The surface that this minibinder covered had two parts: one face of a helix, running from a positively charged stretch to a hydrophobic patch, and a neighbouring segment, mostly loop, with serines, a glutamate and a tyrosine. Both belonged to the target, a DUF3757 domain-containing protein from Vibrio. All structures and binding outcomes here were computed, and none was measured.

Target sequence: MKTMLFLFLVLFLSPYALSQKNKDYKNGEELNKLCESGSEYHENRIFDGLSSSEYINWTQVELINASSRYDYSSTMINHAGDEYISCDLIVDYKYNDKRISINSTYLVSLENDQIKSTETSTKKAVRDFIVRVIVN

Starting binder: SSEMADAFMEILENYGDDPEKALIILRELLRLYGDDPSDEDYAALKDALDREDLEEFRRLVERLIERAKQ

In silico complex, binder last:
């Protein structure tokens, strides 16, 4: 049942993760928790994209599961003096009795723990969902 | 953007033998990338899709890719 309420667990773990703000993140478990804290925002951006489609009936899109983790295979990114990590999000949806799994990435600042703009990654995730619905 | 043009070409190459599905996908992608092209390019791409002219759509996309290399 560890996957039962990923969003629910993130909500209950958010105060704990927030107490780690401004901490120097040095290990993968801390970075995974940082990625998990940003997951809901990115999930909402993807869903907003799906809800604007003229082809997808967004009322039939059901979130089954979402999992986010630090992508340690990528280097930390520096933008104008800020350090970032890359987070790899996997979202499982149910759409008209089919399961659709989408992979998407986003960046989180190590300086202020804020998610950075993910418009390109969001558009790719929405595209991938639409393609899978139309062609499969 | 080269990301938009690459996405269009991927659909044309992978689904070109199913023009009905390709058109639906390309219309959705053009909406998704709506602010990426100039107003003139958007109108030309949309007009090609409205006329269901995938060959003209492809030519327009290839031109966008070529301009991006310069």
């Amino acid at each position: 049942m560890k996957t039962m309420l990923f969003l629910f667990l993130v909500l209950f773990l958010s105060p704990y993760a927030l107490s780690q703000k401004n901490k120097d993140y040095k290990n993968g478990e801390e970075l995974n928790k940082l990625c998990e804290s940003g997951s809901e925002y990115h999930e909402n951006r993807i869903f907003d994209g799906l809800s604007s489609s003229e082809y997808i009936n967004w009322t039939q899109v059901e979130l089954i599961n979402a999992s986010s983790r630090y992508d340690y295979s990528s280097t930390m990114i520096n933008h104008a003096g800020d350090e970032y990590i890359s987070c790899d999000l996997i979202v499982d949806y149910k759409y008209n009795d089919k399961r659709i799994s989408i992979n998407s990435t986003y960046l989180v600042s190590l300086e202020n723990d804020q998610i950075k703009s993910t418009e390109t990654s969001t558009k790719k995730a929405v595209r991938d969902f639409i393609v899978r619905v139309i062609v499969n | 953007s080269s990301e938009m043009a690459d996405a269009f070409m991927e659909i044309l190459e992978n689904y070109g033998d199913d023009p009905e599905k390709a058109l639906i996908i390309l219309r959705e992608l053009l909406r998704l990338y709506g602010d990426d092209p100039s107003d003139e390019d958007y109108a030309a791409l949309k007009d090609a899709l409205d006329r269901e002219d995938l060959e003209e759509f492809r030519r327009l996309v290839e031109r966008l890719i070529e301009r991006a290399k310069q």

The binder's second helix supplied most of the contacts, joined by its first helix and a loop. Each candidate carried a few substitutions on the running best, which was initially the starting binder.

## Candidate 1: N14T and K69R

Neither Asn14, in the binder's first helix, nor Lys69, in its fourth, made steady contact with the target. Changing them to threonine and arginine gave a predicted loss of affinity. The variant could not be placed reliably on the target, which the original contacts did not explain. The starting binder stayed.

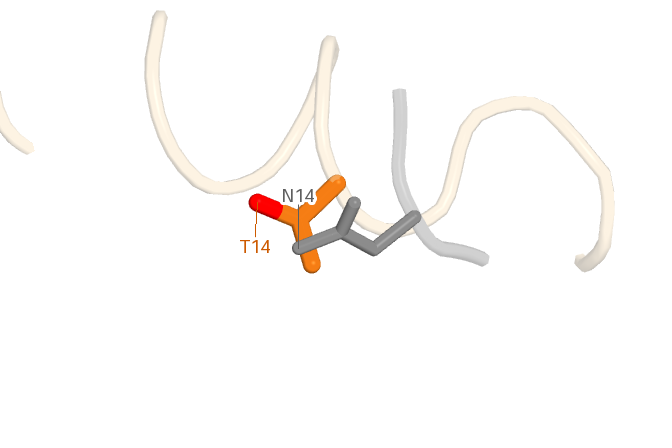
N14T, with no target residue near enough to draw; close-ups show old side chains in gray, new ones in orange and target residues in blue. These views use one predicted model apiece and draw its polar contacts as dashes; some don't hold up in repeat predictions, and the text doesn't count them.

## Candidate 2: I24L, E62D and K69R

The binder's Ile24, in the second helix, rested against the target's Tyr55 and Ile134, while Glu62 and Lys69, in the fourth, had no lasting contacts. Versus the running best, this variant was predicted to be much the stronger binder.

Leu24 touched the same target residues, and Asp62 and Arg69 stayed out of the interface. Leucine's different branching may have fitted the hydrophobic site better, but no substitution could be credited alone. All three were carried forward.

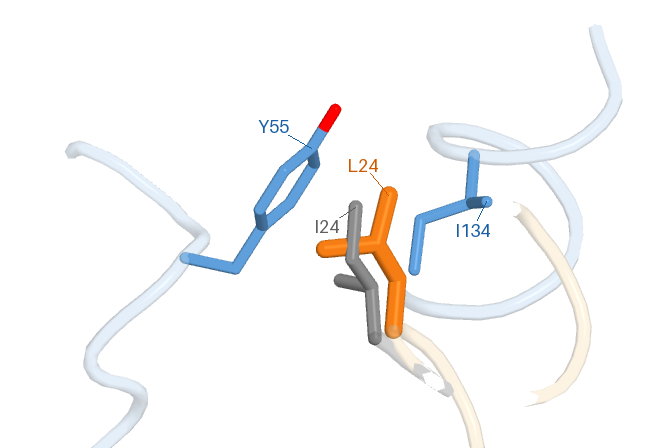
I24L beside the target's Tyr55 and Ile134.

## Candidate 3: Y15R and L24Y

Tyr15, in the binder's first helix, lay on the target's Val131 and Val135, and Leu24 met Tyr55 and Ile134. The variant performed far worse than the running best in the prediction, with no dependable binding position. Arginine may have brought unwelcome charge to the valines, or tyrosine too much bulk to position 24.

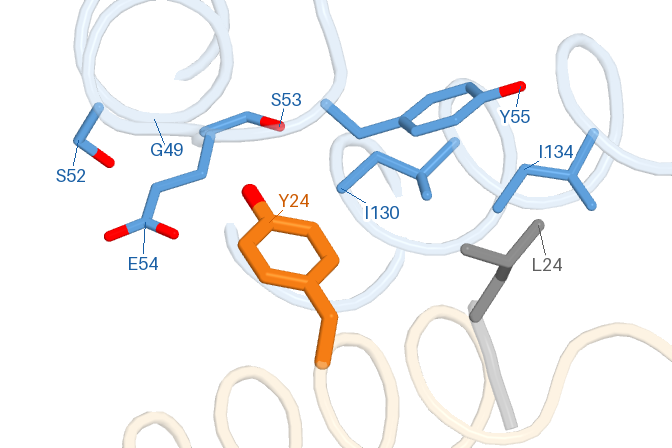
L24Y among target residues including Ser53, Tyr55, Ile130 and Ile134.

## Candidate 4: P19S and R31I

In the binder's second helix, Pro19 had no steady target contact, while Arg31 leaned on the target's Glu54 and formed a salt bridge with it. Set against the running best, the variant showed superior computed binding.

Ile31 still lay against Glu54, without the salt bridge, and the binder's Glu28 now packed against Glu54 too. Ser19 made no lasting contact. Exposed salt bridges often contribute little because water competes for both charges, so packing may have served as well, though Ser19 could also have helped indirectly. Both substitutions joined the running best.

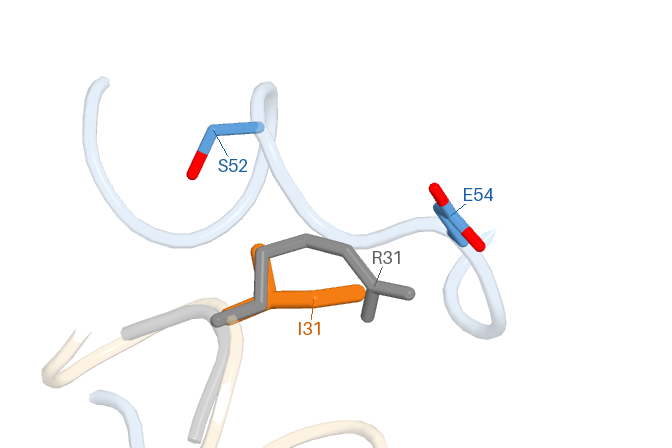
R31I with the target's Ser52 and Glu54.

## Candidate 5: L32F and D36Q

The binder's Leu32, in the second helix, nestled against the target's Lys123, Val126 and Arg127, and Asp36, in the following loop, formed a salt bridge with Lys123. The pair brought a large loss of predicted affinity and left the binding position uncertain. Phenylalanine may have fitted poorly in leucine's place, and neutral glutamine could not pair charges with the lysine.

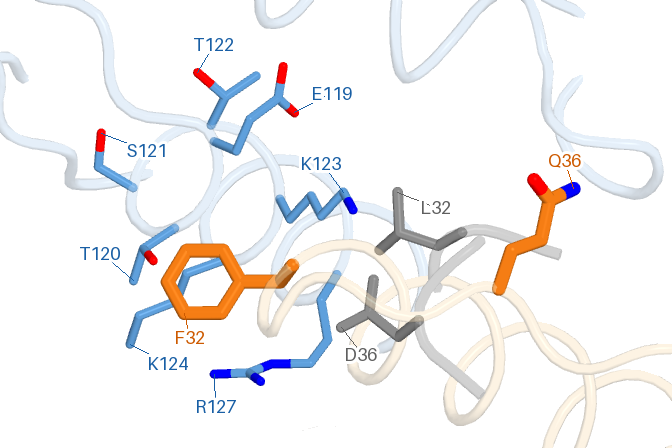
L32F and D36Q near the target's Thr120, Lys123 and Arg127.

## Candidate 6: M9R and R58Y

Met9, in the binder's first helix, and Arg58, in its fourth, had no steady target contacts. This variant was predicted to be a much weaker binder than the running best. Neither new residue engaged the target, so the contacts offered no explanation, although an effect on the binder's own fold was possible.

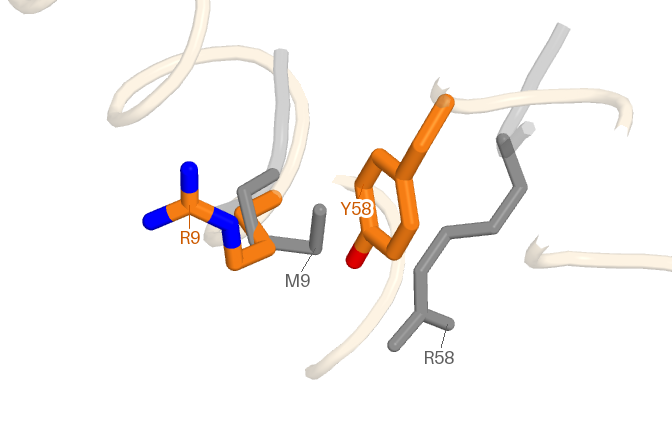
M9R and R58Y, with no target residue near enough to draw.

## Candidate 7: E10M and E28R

The binder's Glu10, in the first helix, only grazed the target's Arg127. Glu28, in the second, hydrogen-bonded to Ser53 and the backbone of Glu54 and Tyr55, and packed against those residues and Ile130.

The variant fared far worse than the running best in the computation and had no reliable placement. A carboxylate can accept hydrogen bonds from backbone NH groups, whereas arginine's side chain donates them, so E28R was the likelier cause.

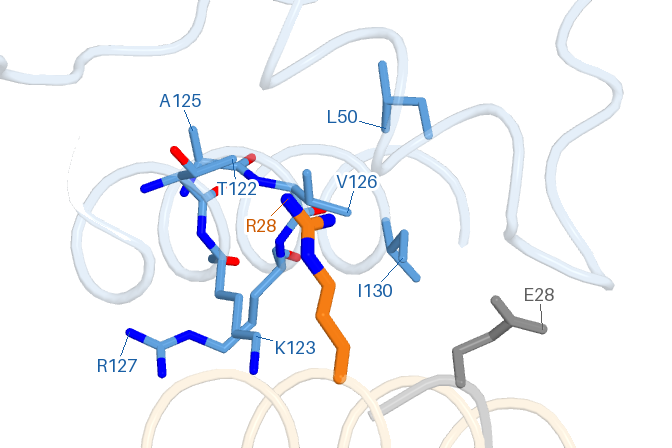
E28R near the target's Lys123, Val126, Arg127 and Ile130.

## Candidate 8: Y15N and L32Q

The binder's Tyr15 covered the target's Val131 and Val135, and Leu32 sat against Lys123, Val126 and Arg127. With amides at both positions, modelled binding was greatly inferior to that of the running best, and no clear complex emerged. Polar groups were probably poor replacements against valines and the carbon stems of lysine and arginine.

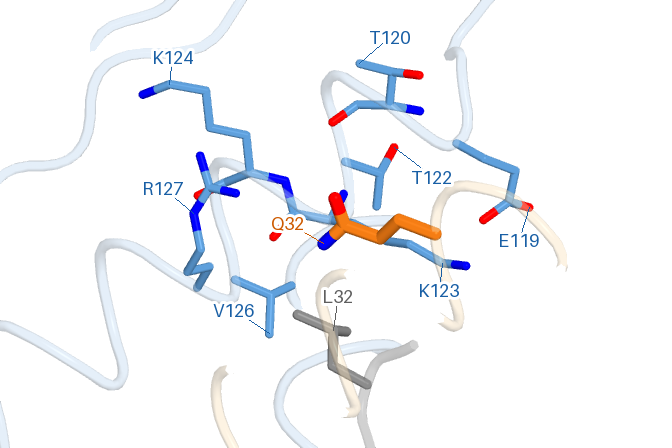
L32Q near the target's Lys123, Val126 and Arg127.

## Candidate 9: Y15W and Y33F

Tyr15 again supplied the binder's contact with the target's Val131 and Val135. Tyr33, in the second helix, lay along Lys123 and hydrogen-bonded to Arg127. Predicted affinity fell steeply, and the docking became uncertain. Both positions stayed aromatic, but tryptophan may have been the wrong shape, and phenylalanine lacked the hydroxyl for hydrogen bonding.

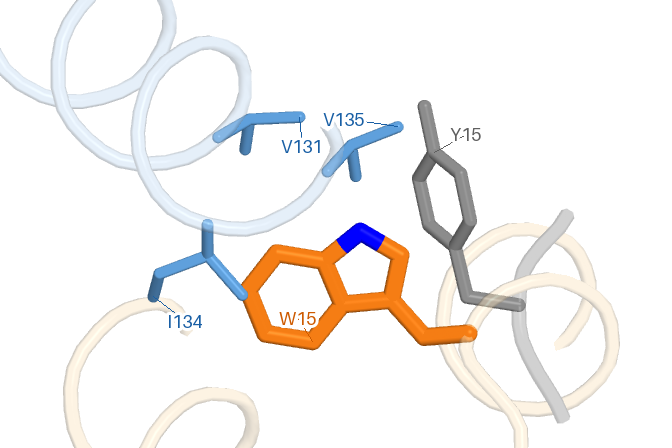
Y15W beside the target's Val131, Ile134 and Val135.

## Candidate 10: Y15M and I25M

The binder's Tyr15 shared the target's hydrophobic patch with Ile25, a second-helix residue touching Val131 and Ile134. The double methionine variant was expected to bind much more weakly than the running best and could not be positioned with confidence. Hydrophobicity alone seemed insufficient, perhaps because flexible methionines reproduced neither a flat ring nor a compact branch.

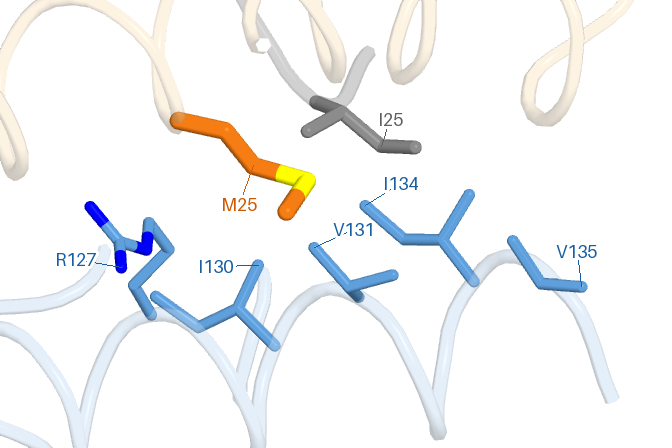
I25M near the target's Ile130, Val131, Ile134 and Val135.

## Candidate 11: A7S and E28Y

Ala7, in the binder's first helix, touched the target's Arg127, while Glu28 hydrogen-bonded to the loop from Ser53 to Tyr55. In the model, the variant did far worse than the running best, without a trustworthy pose. Tyrosine probably could not recreate the carboxylate's bonds, and serine, which favors helices less than alanine, may have added to the cost.

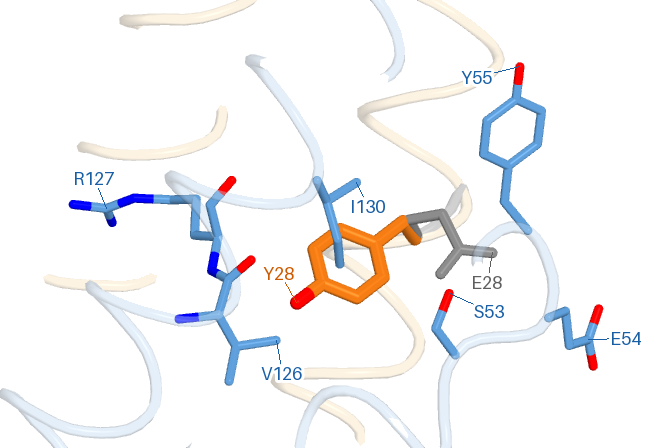
E28Y with the target's Ser53, Glu54, Tyr55 and Ile130.

## Candidate 12: K21A, I25G and I31L

In the binder's second helix, Lys21 lay on the target's Ile134 and hydrogen-bonded to the Val135 backbone, Ile25 met Val131 and Ile134, and Ile31 touched Glu54. Compared with the running best, predicted binding was vastly inferior, and the arrangement was unresolved. Alanine and glycine probably left the hydrophobic patch poorly covered, and glycine may have loosened the helix. The effect of I31L could not be separated.

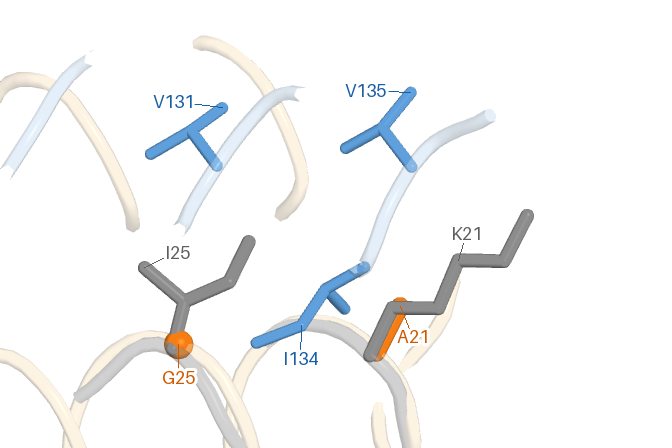
I25G and K21A opposite the target's Val131, Ile134 and Val135.

## Candidate 13: A7L, E28R and L29M

The binder's Ala7 and its second-helix Leu29 both touched the target's Arg127, and Glu28 bonded to the loop. The result was a large computed loss of affinity, with no convincing bound position. Arginine again removed the hydrogen-bond acceptor at position 28, while leucine and methionine may have disturbed the packing around Arg127.

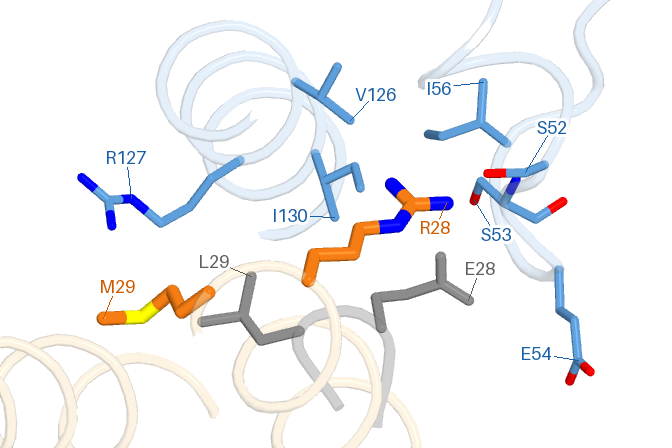
E28R and L29M near the target's Ser53, Glu54, Arg127 and Ile130.

## Candidate 14: L24A, I31Y and D36Y

The binder's Leu24 contacted the target's Tyr55 and Ile134, Ile31 rested on Glu54, and Asp36 paired with Lys123. The variant was predicted to be by far the weaker binder, and its placement was unreliable. Alanine may have left a gap, Tyr31 may have been too bulky, and Tyr36 could not form the salt bridge.

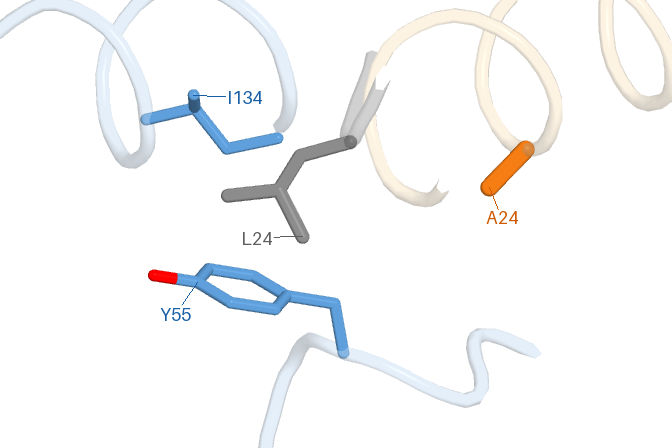
L24A facing the target's Tyr55 and Ile134.

## Candidate 15: E3T and E28W

Glu3, in the binder's first helix, touched and hydrogen-bonded to the target's Thr120, while Glu28 held the loop from Ser53 to Tyr55. Modelled performance fell far below the running best, with no well-defined complex. Threonine may have been too short to reach Thr120, and tryptophan offered bulk where the loop apparently needed an acceptor.

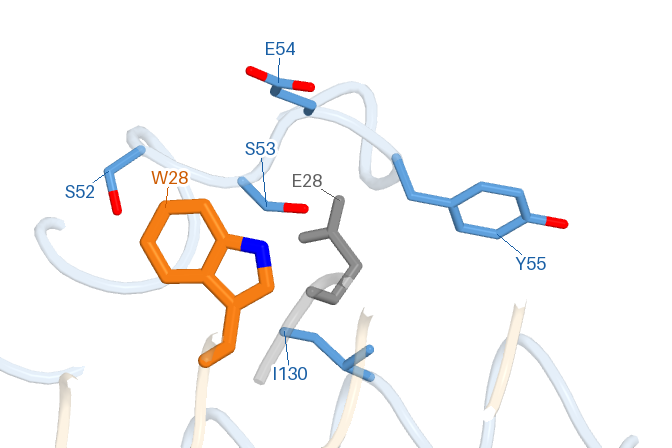
E28W among the target's Ser53, Glu54, Tyr55 and Ile130.

## Candidate 16: E10R, L29H and L32I

All three binder positions bordered the target's Arg127: Glu10 brushed it, Leu29 lay against it, and Leu32 met it along with Lys123 and Val126. Computed binding was much poorer than for the running best, and the pose was doubtful. Arg10 may have been repelled by the target's arginine, while polar histidine and differently branched isoleucine may have spoiled the leucines' fit.

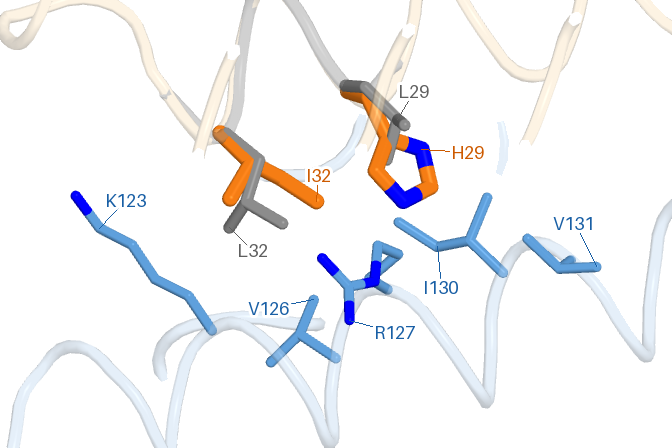
L32I and L29H near the target's Lys123, Val126 and Arg127.

## Candidate 17: L24F, I25V and L32Y

The binder's Leu24 touched the target's Tyr55 and Ile134, Ile25 touched Val131 and Ile134, and Leu32 touched Lys123, Val126 and Arg127. Predicted affinity dropped sharply, with no credible placement. Rings may have crowded sites suited to leucine, and valine offered less surface than isoleucine.

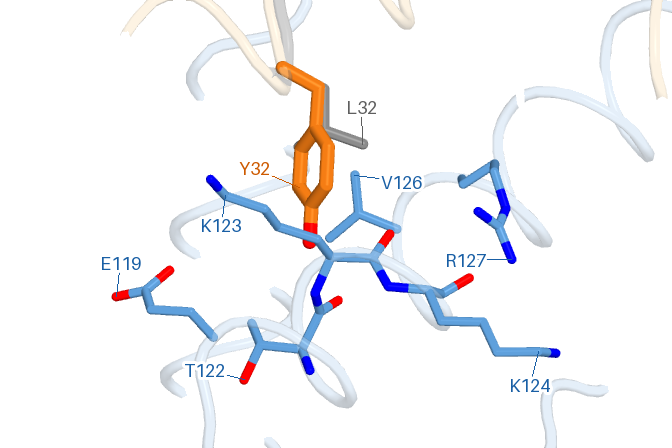
L32Y beside the target's Lys123, Val126 and Arg127.

## Candidate 18: E10D, D50E and R63E

The binder's Glu10 made glancing contact with the target's Arg127, while Asp50, in the third helix, and Arg63, in the fourth, made no steady contact. This variant was expected to bind far more weakly than the running best, and its position on the target was unclear. The contacts did not account for so large a change.

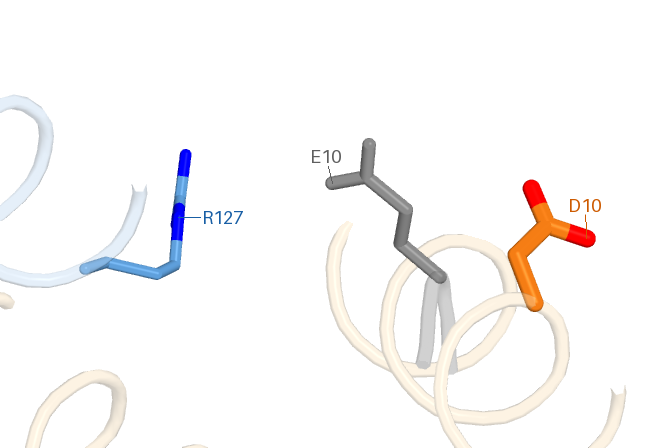
E10D with the target's Arg127.

## What the target wanted

The best design overall was candidate 4, which carried P19S, I24L, R31I, E62D and K69R. Its interface was modelled with confidence, and its predicted binding was far better than the starting binder's.

Final binder: SSEMADAFMEILENYGDDSEKALLILRELLILYGDDPSDEDYAALKDALDREDLEEFRRLVDRLIERARQ

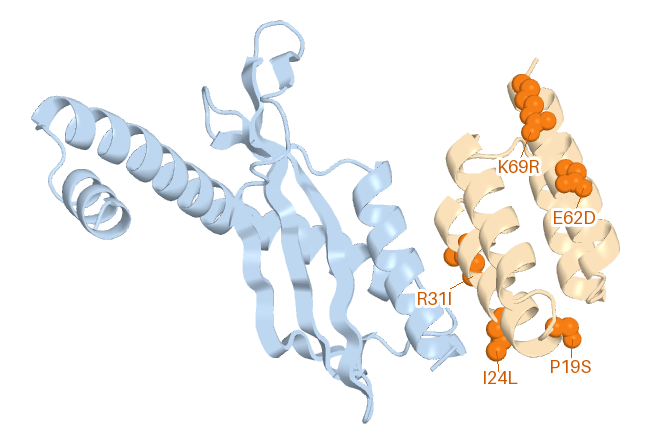
The final complex, with the target pale blue, the binder pale orange and side chains that differ from the start as orange spheres.

Because substitutions always came in groups, the preferences at single positions remained inferences. On the target's hydrophobic patch of Val131, Ile134 and Val135, the predictions favored closely fitting binder side chains: tyrosine at 15, isoleucine at 25, and leucine at 24, which also reached Tyr55. Lysine at 21 added packing and a backbone hydrogen bond.

At the target's loop, they favored the binder's Glu28 as a hydrogen-bond acceptor, while isoleucine served at 31 without a salt bridge. Along the target's charged stretch, they favored the binder's small Ala7, aliphatic Leu29 and Leu32, hydrogen-bonding Glu3 and Tyr33, and acidic Asp36 opposite Lys123.

The predictions argued against arginine or aromatic rings at 28, rings or alanine at 24, smaller residues at 25, and loss of the negative charge at 36. Even chemically similar replacements at 15 and 32 appeared only in much poorer candidates, and positions outside the interface could not be assumed free to change.